Edits to an antibody Fv against a Pseudomonas 3'-5' exonuclease

Target exonuclease: MVKLYRLQCRSLNPFLKPFTFVLDQMETIEIILVVIDLETLEIVDEFQRFVRPQINPILIDFCKALTSIEQSDVDGASTYAEVGQELGAFIARYPNAAWASWGNYDARQLERDAGFAACPSLFSGLQHFNVRKWHKGLYDDQPRSLKETLESLGLVWEGTYHRGIDDARNVTSIIKEMLG

Starting Fv: VH: QVQLLESGGKLVKPGGSLRLSCAASGFTENIRMNIWIRQAPGKGLEWISYISRSGAYKIYADSLMGRFTISRDNAKNSLYLQMNSLRTEDTAVYYCARQEGLLAFIPPFPLPLEHWGQGTLVTVSS VL: DIVMTQSPLSLPVTPGEPASISCRSSQSLVYFEGNNGLEWYLQKPGQSPQLLIYLASNRASGVPDRFSGSGSGTDFTLKISRVEAEDAGVYYCMQSLKVKRTFGGGTKVEIK

Predicted complex (target, then binder):
Amino acid sequence: MVKLYRLQCRSLNPFLKPFTFVLDQMETIEIILVVIDLETLEIVDEFQRFVRPQINPILIDFCKALTSIEQSDVDGASTYAEVGQELGAFIARYPNAAWASWGNYDARQLERDAGFAACPSLFSGLQHFNVRKWHKGLYDDQPRSLKETLESLGLVWEGTYHRGIDDARNVTSIIKEMLG
Amino acid sequence: QVQLLESGGKLVKPGGSLRLSCAASGFTENIRMNIWIRQAPGKGLEWISYISRSGAYKIYADSLMGRFTISRDNAKNSLYLQMNSLRTEDTAVYYCARQEGLLAFIPPFPLPLEHWGQGTLVTVSS
Amino acid sequence: DIVMTQSPLSLPVTPGEPASISCRSSQSLVYFEGNNGLEWYLQKPGQSPQLLIYLASNRASGVPDRFSGSGSGTDFTLKISRVEAEDAGVYYCMQSLKVKRTFGGGTKVEIK
Repeated sequence: MVKLYRLQCRSLNPFLKPFTFVLDQMETIEIILVVIDLETLEIVDEFQRFVRPQINPILIDFCKALTSIEQSDVDGASTYAEVGQELGAFIARYPNAAWASWGNYDARQLERDAGFAACPSLFSGLQHFNVRKWHKGLYDDQPRSLKETLESLGLVWEGTYHRGIDDARNVTSIIKEMLG
Repeated sequence: QVQLLESGGKLVKPGGSLRLSCAASGFTENIRMNIWIRQAPGKGLEWISYISRSGAYKIYADSLMGRFTISRDNAKNSLYLQMNSLRTEDTAVYYCARQEGLLAFIPPFPLPLEHWGQGTLVTVSS
Repeated sequence: DIVMTQSPLSLPVTPGEPASISCRSSQSLVYFEGNNGLEWYLQKPGQSPQLLIYLASNRASGVPDRFSGSGSGTDFTLKISRVEAEDAGVYYCMQSLKVKRTFGGGTKVEIK
């Protein structure tokens, strides 16, 4: 069983120093998971939680504009470690599952978040599949974005661009297309 | 037991058209019946076409020169091949094939051709 | 396209003796996690092809253990440890690394 996962934009503070961008301090602010049954190719569950950033708790305007996530969405949210407990219970309902994301960035970011929170990575012990690399290998194609890849397969974007749940659903559409 | 049955093969004249069908039975879903393969008399196997699950992505062997169109009807568990401008070199047995389900393999790739039909003969001759 | 080259083209074999068929690809078939997108098919006389080996080395369900596949990257081998009369037919390798699959030219195994 393949699970879909998408990281959302993180809080950033690009104005701490002139011309300094602190990429290694980015934090996950939303976790979205779509569960698909690989035999039927149907979506059977979804998980969505906002995550309260701890290193840089105030969202910058760039992040808010990109994700449409407001400060109030994260201010009352659970921390990365607390979301990890909720997600662990959710994942336990699906034994022998793997997880998938568009590219490797999400896996690397979860490792950084785990370091910040001094806790295990959210998907520790689960096999990860890079859907972008999977698609490139299968179709001998060089798409640059999730949307471009959908279009190269002749598929239409469903929902709102840059909303996490819709991005996860569109990655699912690519997986279903490749497996069907 | 899964069974695939091609139909529609017959004798046609050069320049003619023909539509092949493939129907599946004995399985719960047809979503992996994606591929046409042909074999000219006395020759080897030639992959000729693939269609994605939605039907939105289609790819063909260059040897077809744009003369064939693959399609599918998921509600009817059927795969089709529309063949136009037929030539004598298109004379072959045409097979449809179904890819293996992921339960037997490490996802995501490759998916072997687990089930083949018996084939339908297309003869293109004056 | 990925070109698949088989040798020999014809292989006469005495029953009970081993057989070995080679398949070479024009590019590496290694993909996700080190697996190879290479399959072997047998077409017995008058029949449709049937799957023997997938991922270069795994036997399909119901395939006798006298059949074994090996190799990695660009060079692959199918071996039959003791050929039986029902093994006669044409053997094809096929790459399944890409959606646009390609077959080898085939190896005809004949029982002497």

Binder residues carry H: or L: for the heavy or light chain, target residues have no prefix, and numbering is sequential along each chain. All structures and outcomes here were computed, not measured, and real binding may differ.

The site spanned the target's last helix and chain end (K176 to G180), a helix and loop from W134 to D141, and nearby L38, L41, F129 and L153. Initially, CDR-H1 lay against L41 and G180, CDR-H2 against E177 and Y139, and CDR-H3 over L38, F129 and W134, while CDR-L3 reached G137 to D140. Each mutant was compared with the baseline, the best design up to that point.

For binding, H:Y57D was predicted to be strongly detrimental. This CDR-H2 tyrosine had packed against Y139, and with aspartate the model found no convincing complex. A short carboxylate offers a ring little surface, and nearby E177 may have repelled it.

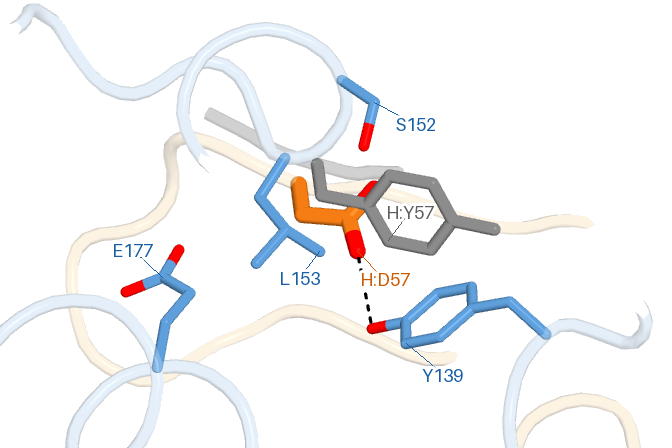
H:Y57D near Y139, L153 and E177, with the old side chain gray, the new one orange and target residues blue. Only one of the repeated predictions is pictured each time, with dashes for its possible hydrogen bonds; only those that persist from model to model count as bonds in the text.

The affinity of H:Y50G+H:L111F was estimated to be lower than the baseline's. H:Y50 had only grazed Y139 and E177, and H:L111, in CDR-H3, had grazed L179. The mutant could not be placed reliably, and such faint contacts do not explain why.

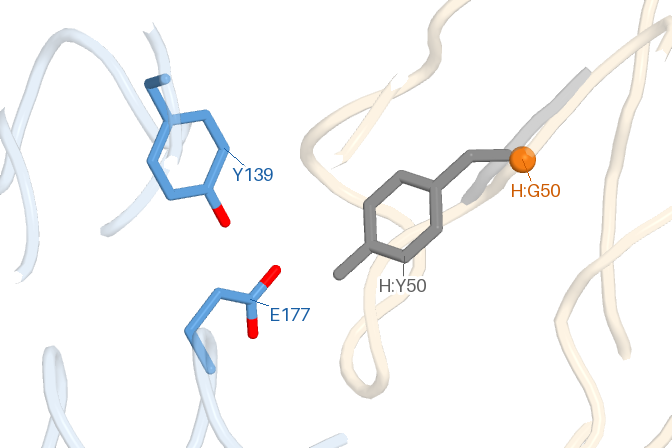
H:Y50G beside Y139 and E177.

With H:I31F+H:N34T+H:Y50S+H:A56P, the predicted outcome was a decline. In CDR-H1, H:I31 had packed on L41 and H:N34 had hydrogen-bonded to the G180 backbone, while H:A56 in CDR-H2 rested on G154. No dependable pose emerged. Threonine may be too short for that bond and proline restricts a loop, but neither was tested alone.

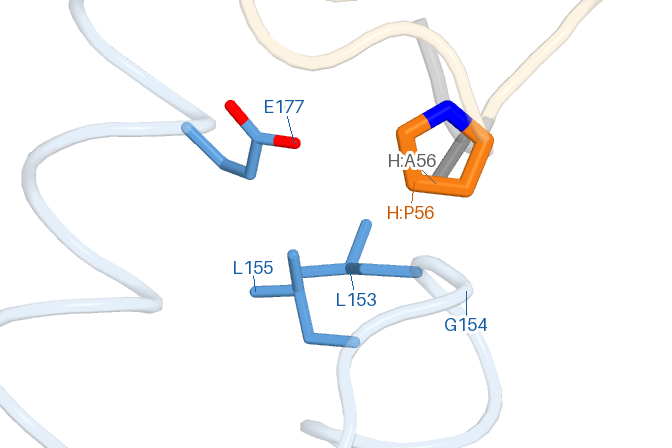
H:A56P with L153, G154 and E177.

On making H:E29D+H:A56G+H:Y57W+L:L97I, modelled binding went down. H:E29 had brushed E39 and T40, and L:L97 had brushed G137 and L138, so the firmer contacts at stake were those of H:A56 with G154 and H:Y57 with Y139. The pose became uncertain, and no single edit could be blamed.

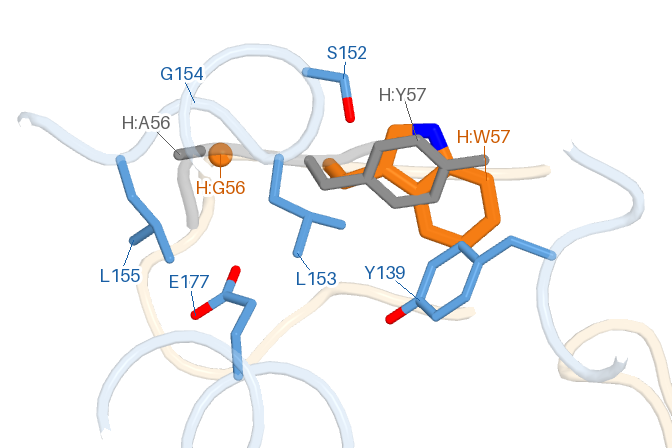
H:Y57W and H:A56G near Y139, L153, G154 and E177.

As far as predicted binding went, H:Y50L was detrimental. The tyrosine's light touch on Y139 and E177 gave way to an unresolved complex. Leucine lacks both ring and hydroxyl, so the tyrosine may have supported the neighbouring loops in ways its target contacts did not show.

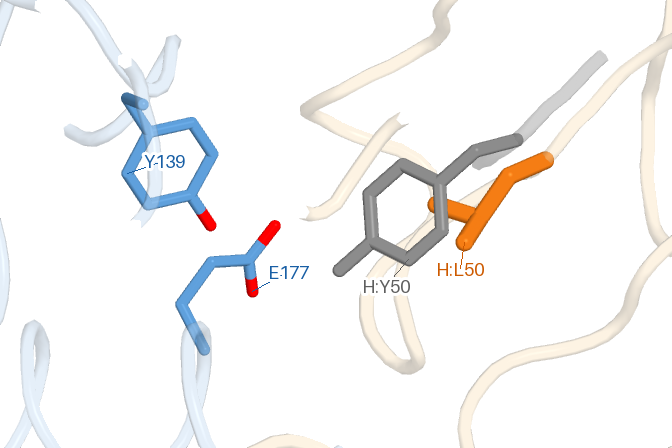
H:Y50L next to Y139 and E177.

The H:A56G mutant's estimated affinity was higher than the baseline's, and it became the new baseline. Where alanine had pressed on G154, glycine merely skimmed L153, G154 and E177, and H:L102 also left L38. The contacts do not explain the gain, though dropping the methyl may have let CDR-H2 settle more comfortably.

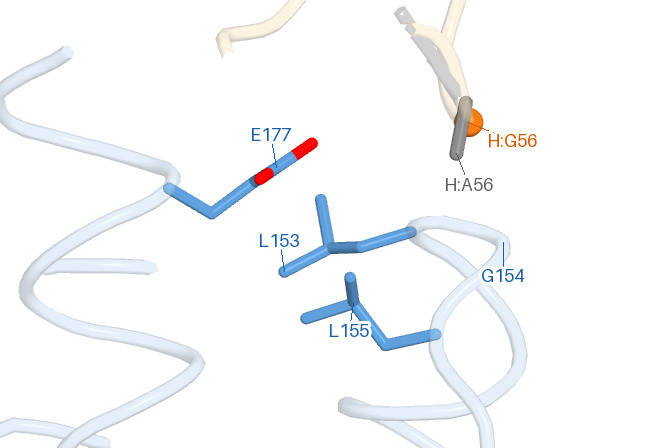
H:A56G alongside L153, G154 and E177.

The pair H:Y57K+L:V99L brought a predicted improvement and was carried forward. The tyrosine had by then been packing on Y139 and L153, and lysine kept the Y139 contact, presumably through its long aliphatic stem. In CDR-L3, leucine still packed on L138 and Y139 but lost valine's backbone hydrogen bond with L138.

The pose shifted, so that H:Y50 packed on Y139 and the backbones of H:R53 and H:G56 hydrogen-bonded with E177. Contacts from H:P108 to F129, H:F109 to L179 and L:F32 to W134 were lost. The tighter hold on E177 may have outweighed these, though the two edits could not be separated.

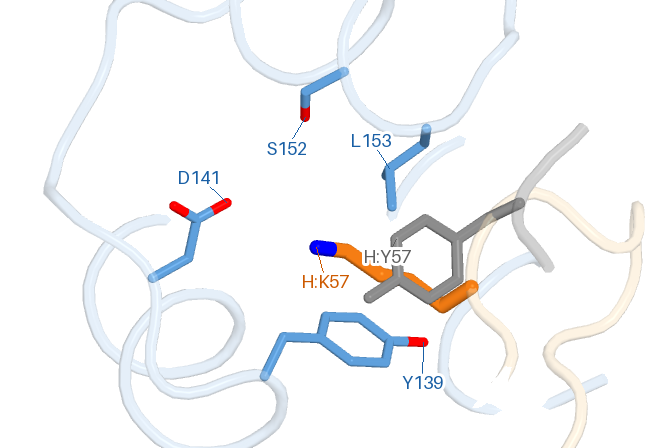
H:Y57K with Y139, D141 and L153.

With H:R53N+H:S54H+H:P108Y+L:F32E, computed binding fell sharply. H:R53 had lain across K176, E177 and G180, and H:S54 had bonded to E177 through both backbone and side chain. H:P108 had packed on W134, with L:F32 just reaching Q127 and F129. No credible pose remained, perhaps because histidine could not replace a small hydroxyl beside E177, or glutamate suited the neighbourhood of F129 poorly.

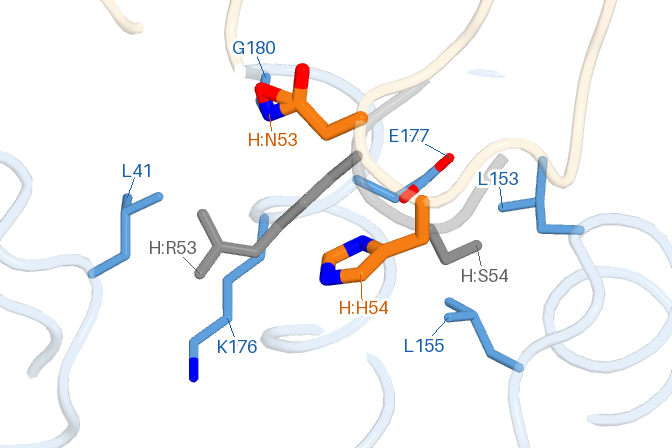
H:R53N and H:S54H near K176, E177 and G180.

In the model, H:R32N+H:P108S was severely detrimental to binding. The CDR-H1 arginine had packed on L179 and bonded to the backbones of L179 and G180, whereas asparagine reached only G180. Serine gave up proline's packing on W134 and just grazed F129. The binder shifted, gaining a bond from H:N30 to T40 but losing those from H:R53 and H:G56 to E177. The shorter, polar replacements seem to have loosened the fit well beyond their own positions.

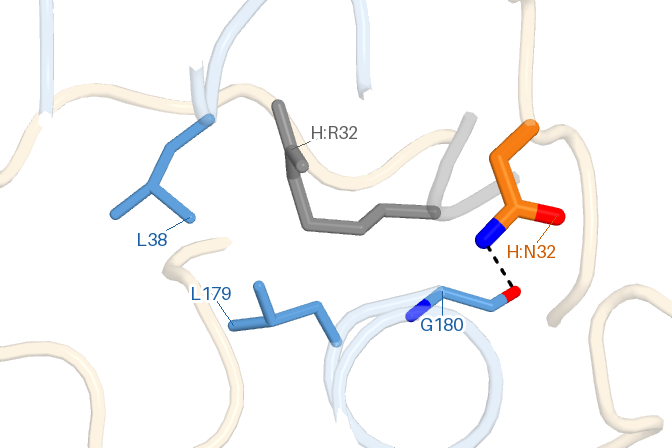
H:R32N with L38, L179 and G180.

Estimated affinity for H:I31Y+H:K57W+H:P110L+H:L111V was far below the baseline's. H:I31 had packed on T40 and L41, H:K57 on Y139 and H:P110 on L138, with H:L111 marginally touching L179. The model could not settle on a complex. Crowding by larger rings or a reshaped CDR-H3 were both plausible causes.

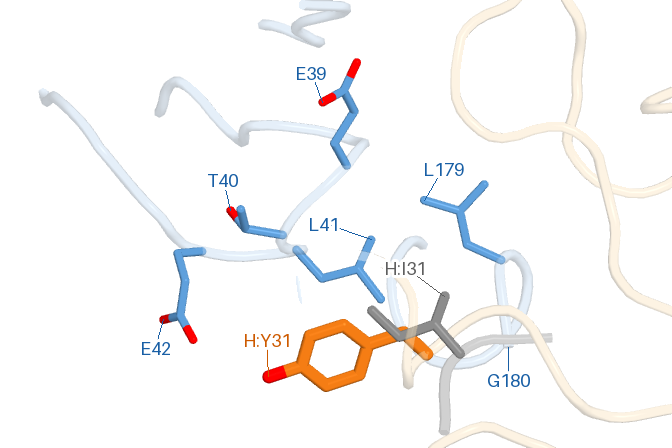
H:I31Y near T40, L41 and G180.

For H:N34M, the predicted result was a decline. Asparagine was only brushing G180 in this baseline, and methionine made no lasting target contact. H:R32 swung from L179 to E39 and L41, H:M33 gained a backbone bond with G180, and H:Y50 stopped packing on Y139. A small polar residue here probably helped organise its neighbours around the target's chain end.

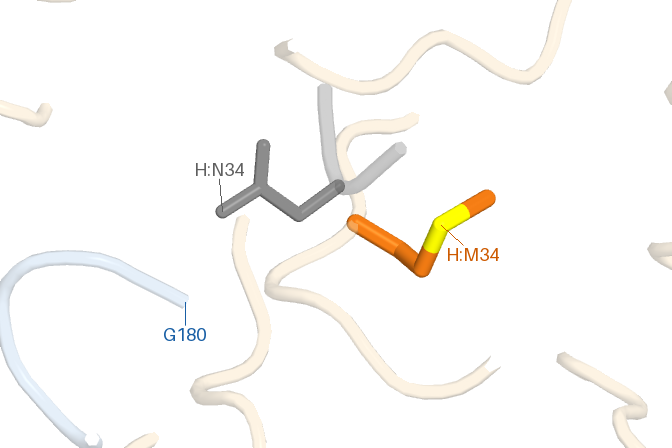
H:N34M beside G180.

On making H:R32S+H:Y50F+H:R53Y+L:Y31F, expected binding dropped steeply. This removed both arginines around K176 to G180, along with the H:Y50 hydroxyl, now hydrogen-bonded to Y139. L:Y31 had no regular contact. The mutant lacked a trustworthy pose, consistent with several polar anchors going at once.

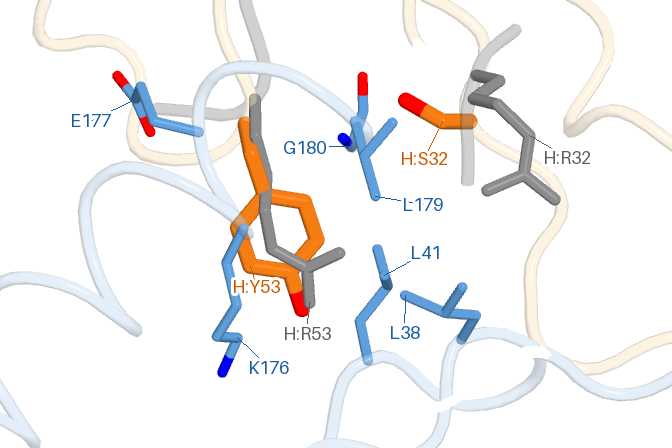
H:R53Y and H:R32S around K176, E177, L179 and G180.

For predicted binding, H:G56H+L:L99V was detrimental. Histidine packed on G154 but lost glycine's backbone bond to E177. Valine restored the backbone bond with L138, H:I59 gained packing on Y139, and L:K98 formed a salt bridge with D140. As those gains were not enough, I suspect that a side chain at H:56 hindered the approach to E177, which would fit the alanine result.

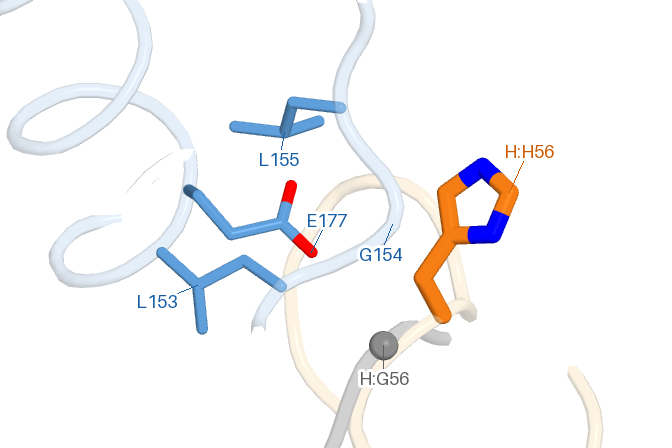
H:G56H near L153, G154 and E177.

The affinity of H:S52D+L:L99G was estimated to be much lower than the baseline's. H:S52 had hydrogen-bonded to E177, and L:L99 had packed on L138 and Y139. No reliable complex was found. Aspartate would set one carboxylate against another, and glycine leaves no side chain to pack, so either could have contributed.

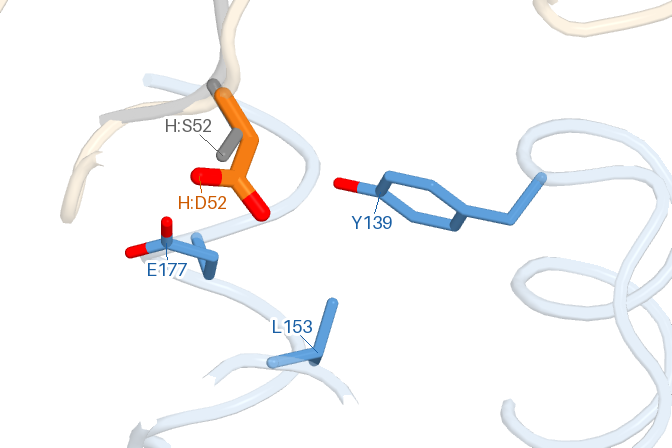
H:S52D with Y139, L153 and E177.

The set H:G101L+H:P107T+L:F32M+L:L99A gave a predicted improvement and was kept. In CDR-H3, leucine packed on L38 where glycine had made no steady contact, while threonine surrendered proline's packing on W134 and only skimmed F129. In CDR-L1, methionine packed on F129, which phenylalanine had scarcely reached. Alanine at L:99 kept leucine's contacts with L138 and Y139 and recovered the backbone bond with L138.

Elsewhere, H:I59 packed on Y139, H:P108 returned to F129 and L:K98 bonded to the G137 backbone, although H:R32 let go of L179. Better cover of the hydrophobic L38 and F129 is a reasonable explanation, but the credit belongs to the set.

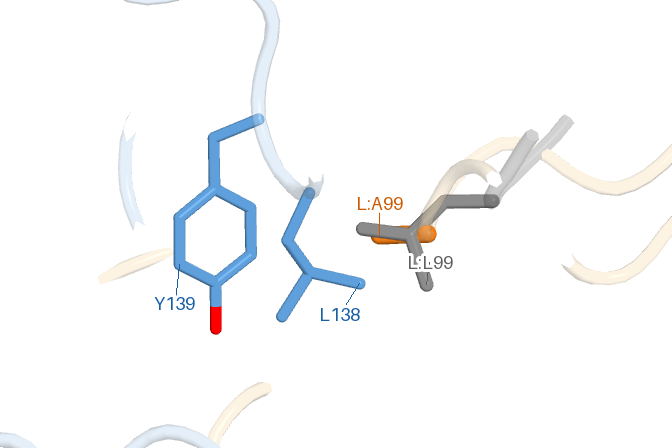
L:L99A against L138 and Y139.

That mutant was the best overall, differing from the start by H:A56G+H:Y57K+H:G101L+H:P107T+L:F32M+L:V99A. Its interface was modelled with confidence, and its predicted binding was far better than the starting Fv's.

Final Fv: VH: QVQLLESGGKLVKPGGSLRLSCAASGFTENIRMNIWIRQAPGKGLEWISYISRSGGKKIYADSLMGRFTISRDNAKNSLYLQMNSLRTEDTAVYYCARQELLLAFITPFPLPLEHWGQGTLVTVSS VL: DIVMTQSPLSLPVTPGEPASISCRSSQSLVYMEGNNGLEWYLQKPGQSPQLLIYLASNRASGVPDRFSGSGSGTDFTLKISRVEAEDAGVYYCMQSLKAKRTFGGGTKVEIK

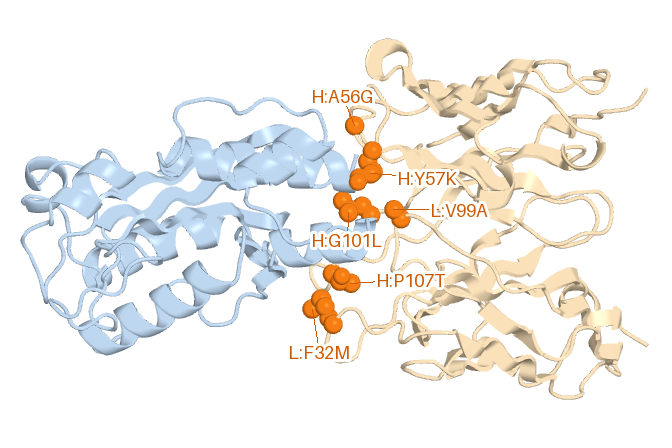
The final complex, with the target pale blue, the binder pale orange and side chains that differ from the start as orange spheres.

On this target, the predictions favor a close polar grip on E177, using serines at H:52 and H:54, arginine at H:53 and glycine at H:56. They favor hydrogen bonds to the G180 backbone from H:R32, H:N34 and framework H:R72. Y139 was best surrounded by tyrosine at H:50, a long side chain such as lysine at H:57, and H:I59.

The preferred design also covered L38, L41, F129 and W134 with nonpolar side chains: H:L101, H:L103, H:I31, H:P108, L:M32 and H:F109. A small aliphatic residue at L:99 packed on L138 while bonding to its backbone, and L:K98 paired with D140.

The predictions argue against aspartate at H:57, leucine at H:50, methionine at H:34 and even alanine at H:56. More tentatively, since these edits came in groups, they disfavor added acid or bulk beside E177, tryptophan at H:57, glycine at L:99 and replacing the arginines at H:32 and H:53.